# Side-chain replacements in a nanobody against a Glycomyces protein

The target is the tail specific protease domain-containing protein from Glycomyces.

Target sequence: MAETEDQLLGEFQRGPAIFTVFQTAKDPNVIRVDCRDNGGGPNPAATFLEGIGEPPYWHGAWNRDRWCPWIVAETRKVVKKPH

Starting nanobody, numbered sequentially along the chain: EVQLVESGGGLVQPGGSLRLSCAASGRTASRYSLAWFRQAPGQEREFVAGIFRLSGYTLYADSVRGRFTNSRDNSKNTLYLQMNSLRAEDTAVYYCAATSSGVVRGLVDADGLDYWGQGTLVTVSS

Predicted starting complex, target first:
């Protein structure tokens, strides 16, 4: 049967912020990145709606965060990491 | 460097329980995600359970899901595996292993593990 839960693919961090990367159960092309930090979480930070090669949708204040290009780069490493 | 020492193995009847411990030591021990693997005679090592160091998310092999619980006490750098409802096919040497990788394949594939313990034997027999 198909997956009923989103699948964890990996994690990375920047200082106190911990990012977790999931492949969604409903659509394997959709990648969700959540962030947990000193202010709380985990909460959505980015959603790659059309695969990892396209720019993501940024949630809330993340769309103005100076680390957006870095978060994209780290997420791509997690999703396409060679064995 | 990280050193891993397993303990808690033994002989148990089917349906019984055991709790394995893995003491992780070394100045960088907290920088590693930890996993349990097991190896039965004549078989390759197989992934049992793992825990990511940053998020604390745990992963389980399908064969143990619902019966085994993986947990980590960060204050003691100790990984635990609570094994319930044990079956004959759980008989194996259980290894603790560590990886600096942040991706699932680095934790669930034996080739992705950087450090290994010496193992502790679990025998499930009537």

All structures and changes in binding described here are computed predictions, and none has been checked by experiment.

## Phe52→Ser and Leu54→Met

Q: The starting nanobody is our first template, the best design so far. In its CDR2, Phe52 rests against target Leu8 and Glu11. Leu54 touches target Glu11, Phe12, Gln13 and Ile18, and its backbone hydrogen-bonds to Glu11 and Arg36. What happens with serine at 52 and methionine at 54?

A: The pair is predicted to be deleterious, and the template stays. No reliable bound structure emerges. Serine may be too small or methionine too flexible, but their effects cannot be separated.

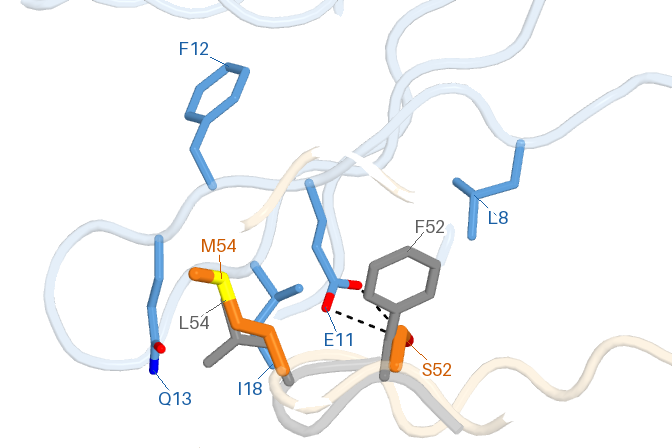
Phe52→Ser and Leu54→Met near target Leu8, Glu11, Phe12, Gln13 and Ile18, with old side chains gray, new ones orange and target residues blue. Here and below, any dashes link polar atoms that lie close in one sampled model; the text follows the consensus of the predictions, so the two can differ.

## Arg105→Lys

Q: Binder Arg105, in CDR3, lies against the target's last residue, His83. How does lysine, also positively charged, compare?

A: The replacement is predicted to be neutral and is not kept. Lysine makes no lasting target contact, which suggests that the His83 contact contributes little.

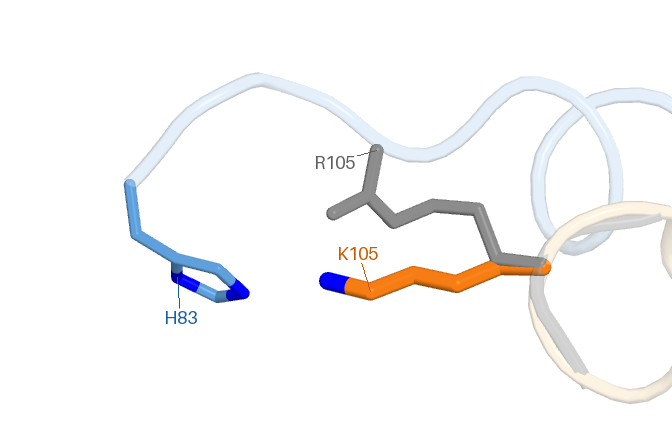
Arg105→Lys beside target His83.

## Arg105→Ser

Q: What if binder Arg105, next to target His83, gives up both length and charge to become serine?

A: Predicted affinity is about the same, so arginine stays. Serine touches His83 and hydrogen-bonds to its backbone, while binder Arg53 loses a hydrogen bond to target Gln13. A positive charge at 105 appears dispensable.

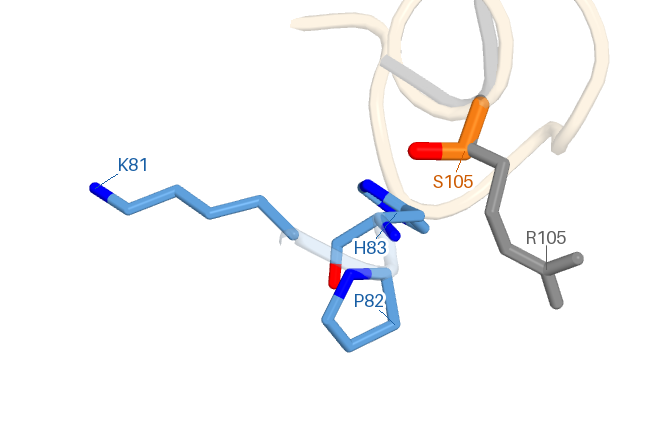
Arg105→Ser with target Lys81, Pro82 and His83.

## Tyr57→Ile

Q: Binder Tyr57, in CDR2, meets Leu8 and Phe22 on the target's strands. What does exchanging its ring for isoleucine do?

A: It makes little predicted difference, and the template is unchanged. Isoleucine keeps the Leu8 contact but no longer reaches Phe22, so the aromatic contact seems not to be essential.

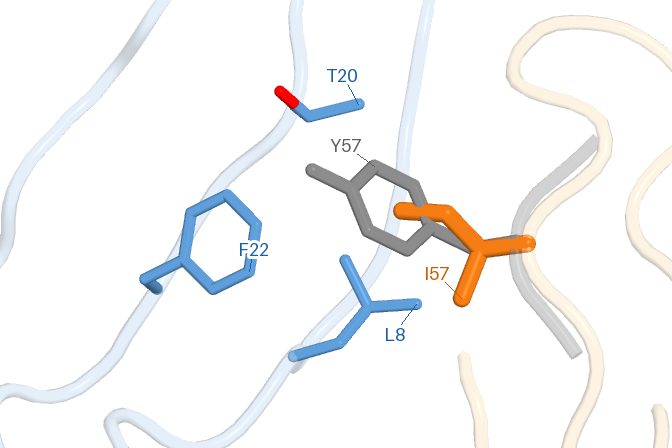
Tyr57→Ile with target Leu8, Thr20 and Phe22.

## Phe52→Leu

Q: Binder Phe52 sits against target Leu8 and Glu11. How does leucine, smaller but still hydrophobic, fare?

A: This design is a better predicted binder and becomes the template. Leu52 touches the same two residues, and the hydrogen bond from binder Arg53 to target Gln13 disappears. Those contacts do not explain the gain, though leucine may fit against the strand more easily than a rigid ring.

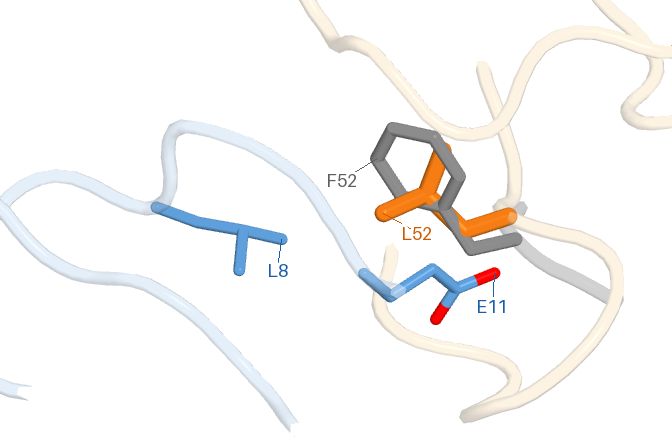
Phe52→Leu with target Leu8 and Glu11.

## Arg105→Leu

Q: In this template, binder Arg105 only grazes target Lys80. What follows if it becomes leucine?

A: Predicted affinity is lower, and the replacement is dropped. Leucine settles against target Lys81 and Pro82, so lost packing is not the explanation. Perhaps this polar tail disfavors a side chain that, unlike arginine, lysine or serine, cannot form hydrogen bonds.

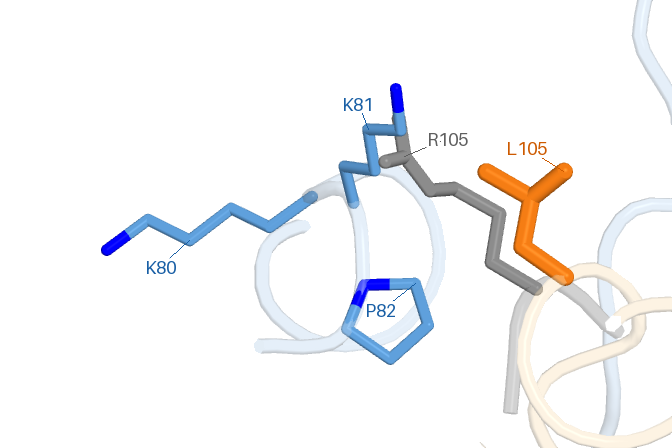
Arg105→Leu with target Lys80, Lys81 and Pro82.

## Leu54→Pro and Val104→Pro

Q: Binder Leu54 touches target Glu11, Phe12, Gln13 and Ile18, with a backbone hydrogen bond to Glu11. Val104, in CDR3, touches target Leu8 and Leu9 and pairs backbone to backbone with Leu9. What if both become proline?

A: The pair is predicted to destabilize the complex greatly and is discarded. The binder cannot be placed with confidence. Proline lacks an amide hydrogen and restricts the backbone, so it plausibly disrupts hydrogen bonding at either site or both.

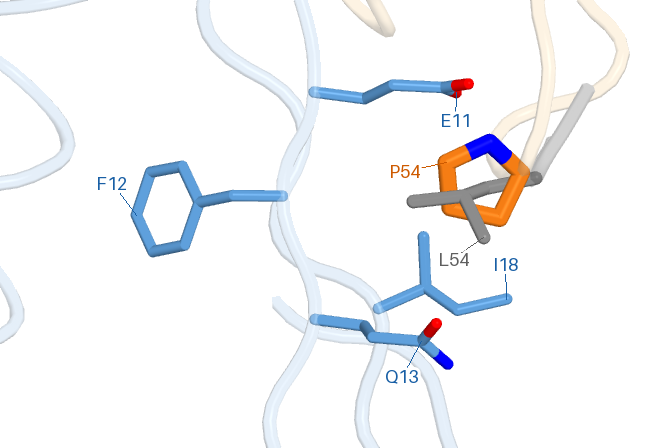
Leu54→Pro laid onto the template's pose, with target Glu11, Phe12, Gln13 and Ile18.

## Leu59→Phe

Q: Binder Leu59, in CDR2, just brushes target Leu8. What does the larger phenylalanine do here?

A: It is predicted to be beneficial and joins Leu52 in the template. The ring itself still makes only glancing contact with Leu8. Elsewhere, binder Leu52 now reaches target Gly10, and binder Arg105 gains contact with target Lys81 and a hydrogen bond to the backbone of Lys77. The benefit may therefore be indirect, through a small adjustment in how the loops sit.

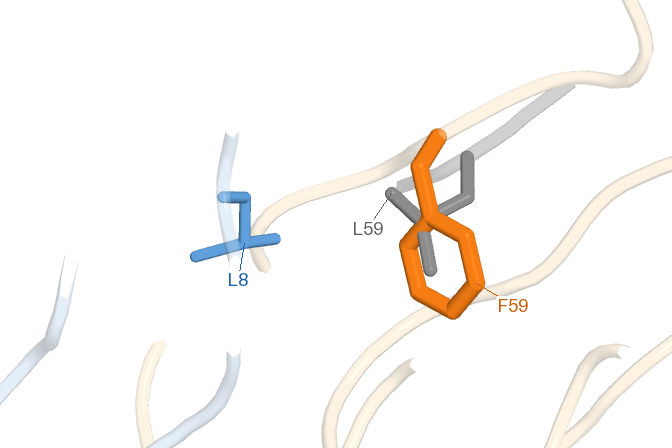
Leu59→Phe beside target Leu8.

## Val104→Ile

Q: Binder Val104 lies against target Leu8 and Leu9 and shares a backbone hydrogen bond with Leu9. Isoleucine adds a single carbon. What is the effect?

A: Predicted affinity is much lower, so valine stays. Isoleucine keeps the same neighbors and the hydrogen bond, leaving the loss unexplained by contacts. One possibility is that backbone pairing holds this side chain where there is no spare room.

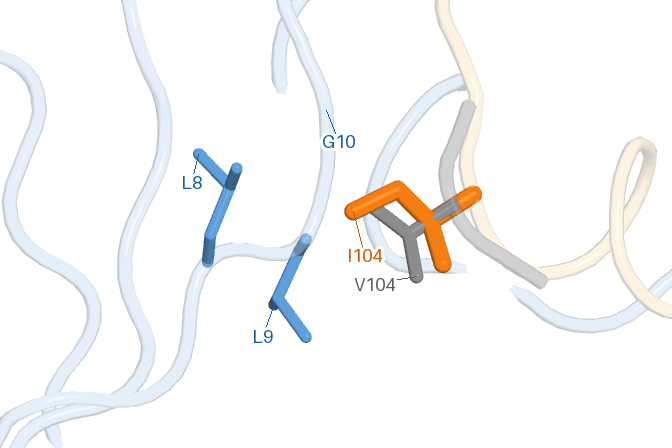
Val104→Ile with target Leu8, Leu9 and Gly10.

## Arg105→Trp

Q: Binder Arg105 now hydrogen-bonds to the backbone of target Lys77, Val78 and Lys80, and lies along Lys80, Lys81 and Pro82. How does tryptophan compare?

A: The replacement is predicted to be neutral, and the template stands. Tryptophan covers the same three residues but keeps only the hydrogen bond to Val78. Its broad ring may make up for the bonds it gives up.

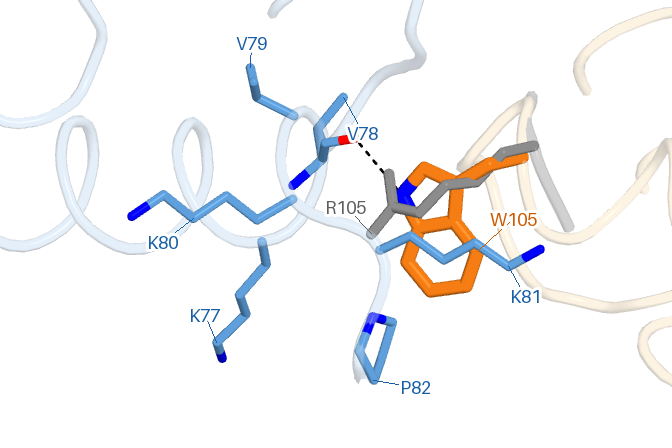
Arg105→Trp with target residues Lys77 through Pro82.

## Leu52→Lys

Q: Binder Leu52 contacts target Leu8, Gly10 and the acidic Glu11. What happens with a positively charged lysine there?

A: The design is a far poorer predicted binder and is set aside. The nanobody adopts a different pose, in which Lys52 forms salt bridges with target Asp27 and Glu50 and a hydrogen bond to the backbone of Leu49. The original site probably accommodates a charge poorly, and attractive contacts in another pose need not compensate.

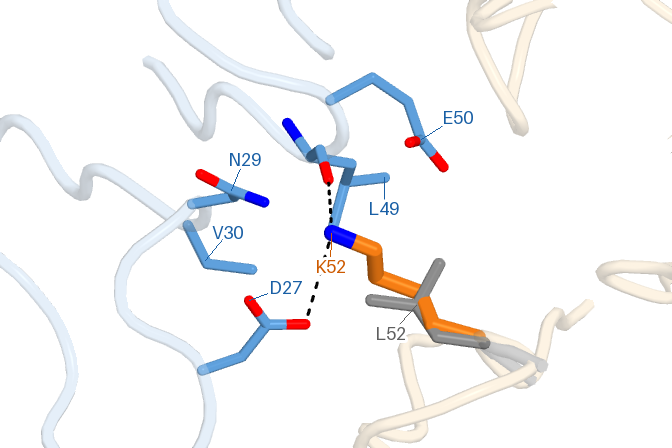
Leu52→Lys, with the template laid onto the new pose, near target Asp27, Asn29, Val30, Leu49 and Glu50.

## Leu54→Asn and Arg105→Ile

Q: Binder Leu54 covers target Glu11, Phe12, Gln13 and Ile18, while binder Arg105 hydrogen-bonds to the target backbone at Lys77, Val78 and Lys80. What if the first becomes polar asparagine and the second nonpolar isoleucine?

A: Together they are predicted to be strongly deleterious, and neither is kept. Asn54 hydrogen-bonds to Glu11 and Gln13 but packs against only Glu11 and Ile18. Ile105 scarcely reaches Lys80, and binder Arg53 loses its backbone hydrogen bond to Glu11. Reduced hydrophobic packing at 54 and lost bonds at 105 could each contribute.

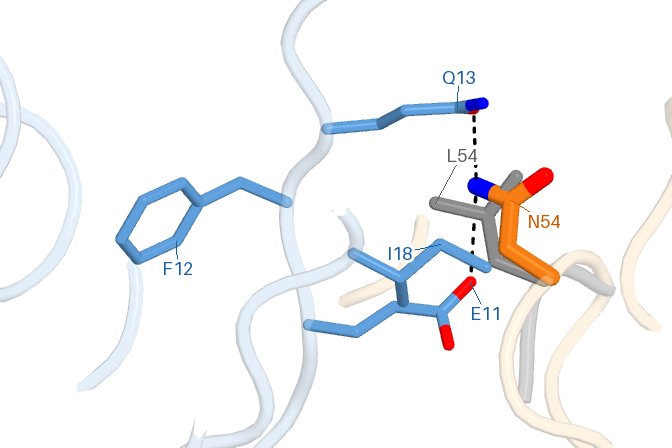
Leu54→Asn with target Glu11, Phe12, Gln13 and Ile18.

## Gly102→Met and Val104→Ile

Q: In CDR3, Gly102 pairs with the backbone of target Glu11, and Val104 with that of Leu9. What comes of combining methionine at 102 with isoleucine at 104?

A: Predicted affinity is far lower, leaving the template as it is. Both backbone bonds persist, and methionine adds contact with Glu11. Isoleucine alone already carries a large penalty, so we can say only that methionine does not rescue it.

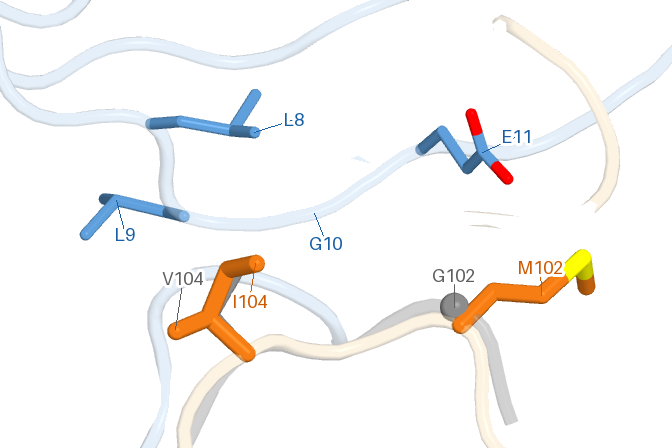
Gly102→Met and Val104→Ile with target Leu8, Leu9, Gly10 and Glu11.

## Leu52→Ile

Q: Binder Leu52 touches target Leu8, Gly10 and Glu11. How does its isomer, isoleucine, fare?

A: It is predicted to destabilize the complex, so leucine remains. Isoleucine touches the same residues, while binder Leu54 loses contact with target Phe12, which may be incidental. Branching nearer the backbone could make isoleucine a less comfortable fit.

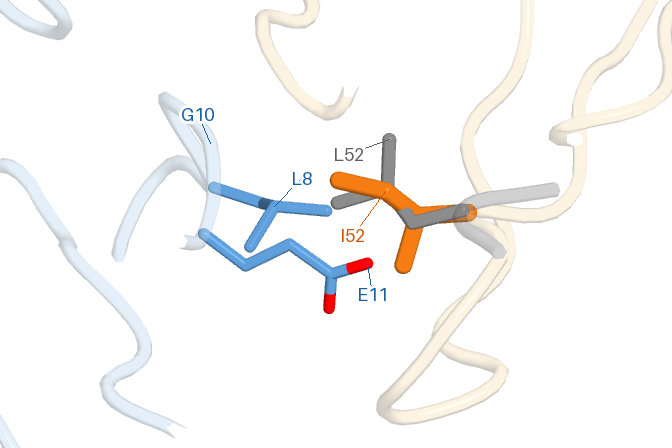
Leu52→Ile with target Leu8, Gly10 and Glu11.

## Arg53→Gly and Arg105→Trp

Q: Binder Arg53, in CDR2, hydrogen-bonds to target Glu11 through its backbone. Binder Arg105 runs along target Lys80 to Pro82 and bonds to the nearby backbone. What happens with glycine at 53 and tryptophan at 105?

A: The pair is predicted to stabilize the complex, and both enter the template. Gly53 keeps the bond to Glu11, and Trp105 lies along Lys80 to Pro82, bonding to the backbone of target Val78. Binder Leu54 loses contact with target Phe12. Because tryptophan alone is neutral on the same template, the gain points to glycine, by itself or in concert with tryptophan. It may let the loop turn with less strain.

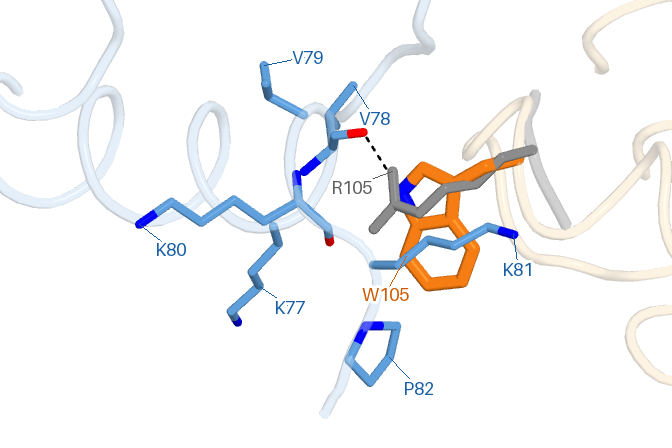
Arg105→Trp with target residues Lys77 through Pro82.

## Ser55→Asn

Q: Binder Ser55, in CDR2, hydrogen-bonds to target Glu11 through both backbone and side chain. What does asparagine, another hydrogen-bond donor, do?

A: It gives a much poorer predicted binder, and serine stays. There is no dependable pose to inspect. The short hydroxyl probably meets Glu11 with a geometry that the longer amide cannot reproduce.

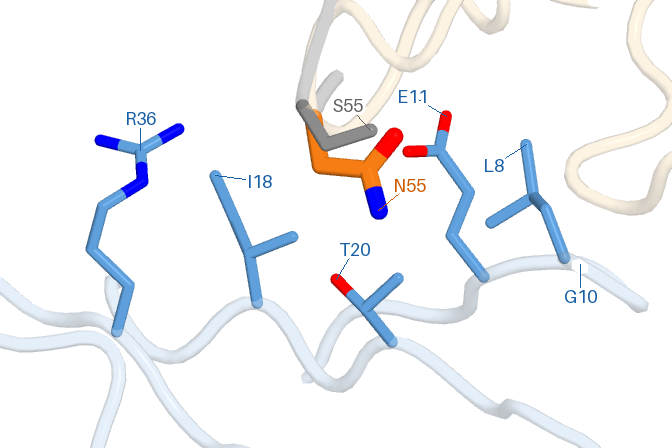
Ser55→Asn laid onto the template's pose, with target Leu8, Gly10, Glu11, Ile18, Thr20 and Arg36.

## The final design: Phe52→Leu, Arg53→Gly, Leu59→Phe and Arg105→Trp

The best design carries these four replacements. It is a far better predicted binder than the starting nanobody, and its interface is modelled with moderate confidence.

Final sequence: EVQLVESGGGLVQPGGSLRLSCAASGRTASRYSLAWFRQAPGQEREFVAGILGLSGYTFYADSVRGRFTNSRDNSKNTLYLQMNSLRAEDTAVYYCAATSSGVVWGLVDADGLDYWGQGTLVTVSS

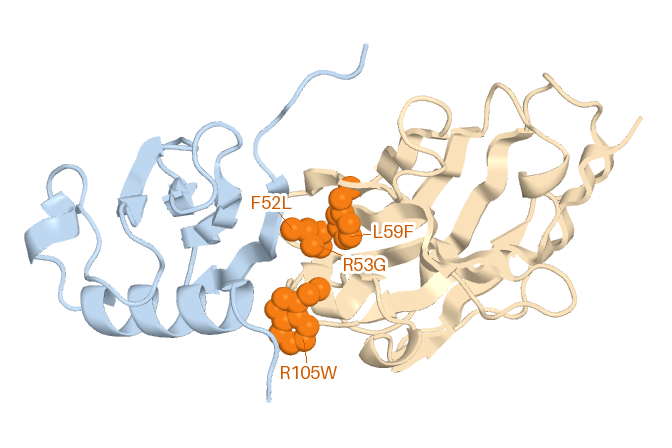
The final complex, with the target pale blue, the binder pale orange and side chains that differ from the start as orange spheres.

## What this target wants from a binder

The predictions favor a binder that holds the target strand from Leu8 to Gln13 with both CDR2 and CDR3. Target Glu11 is central, hydrogen-bonding to the backbone of binder positions 53, 54, 55 and 102 and to the Ser55 hydroxyl. Small residues are favored at 53 and 55, namely glycine and serine. Binder position 104 pairs with target Leu9 and strongly prefers valine to isoleucine.

Hydrophobic binder side chains gather around target Leu8. The favored ones are leucine at 52, phenylalanine at 59, and tyrosine or isoleucine at 57. Binder Leu54 covers target Ile18 and seems worth keeping, though it is never replaced alone. Near the target's end, binder Val103 touches Val78, and position 105 tolerates varied side chains able to donate a hydrogen bond.

The predictions argue against lysine or isoleucine at binder position 52, extra bulk at 55 or 104, and a purely aliphatic side chain at 105. Proline is probably also best avoided where the binder's backbone hydrogen-bonds to the target.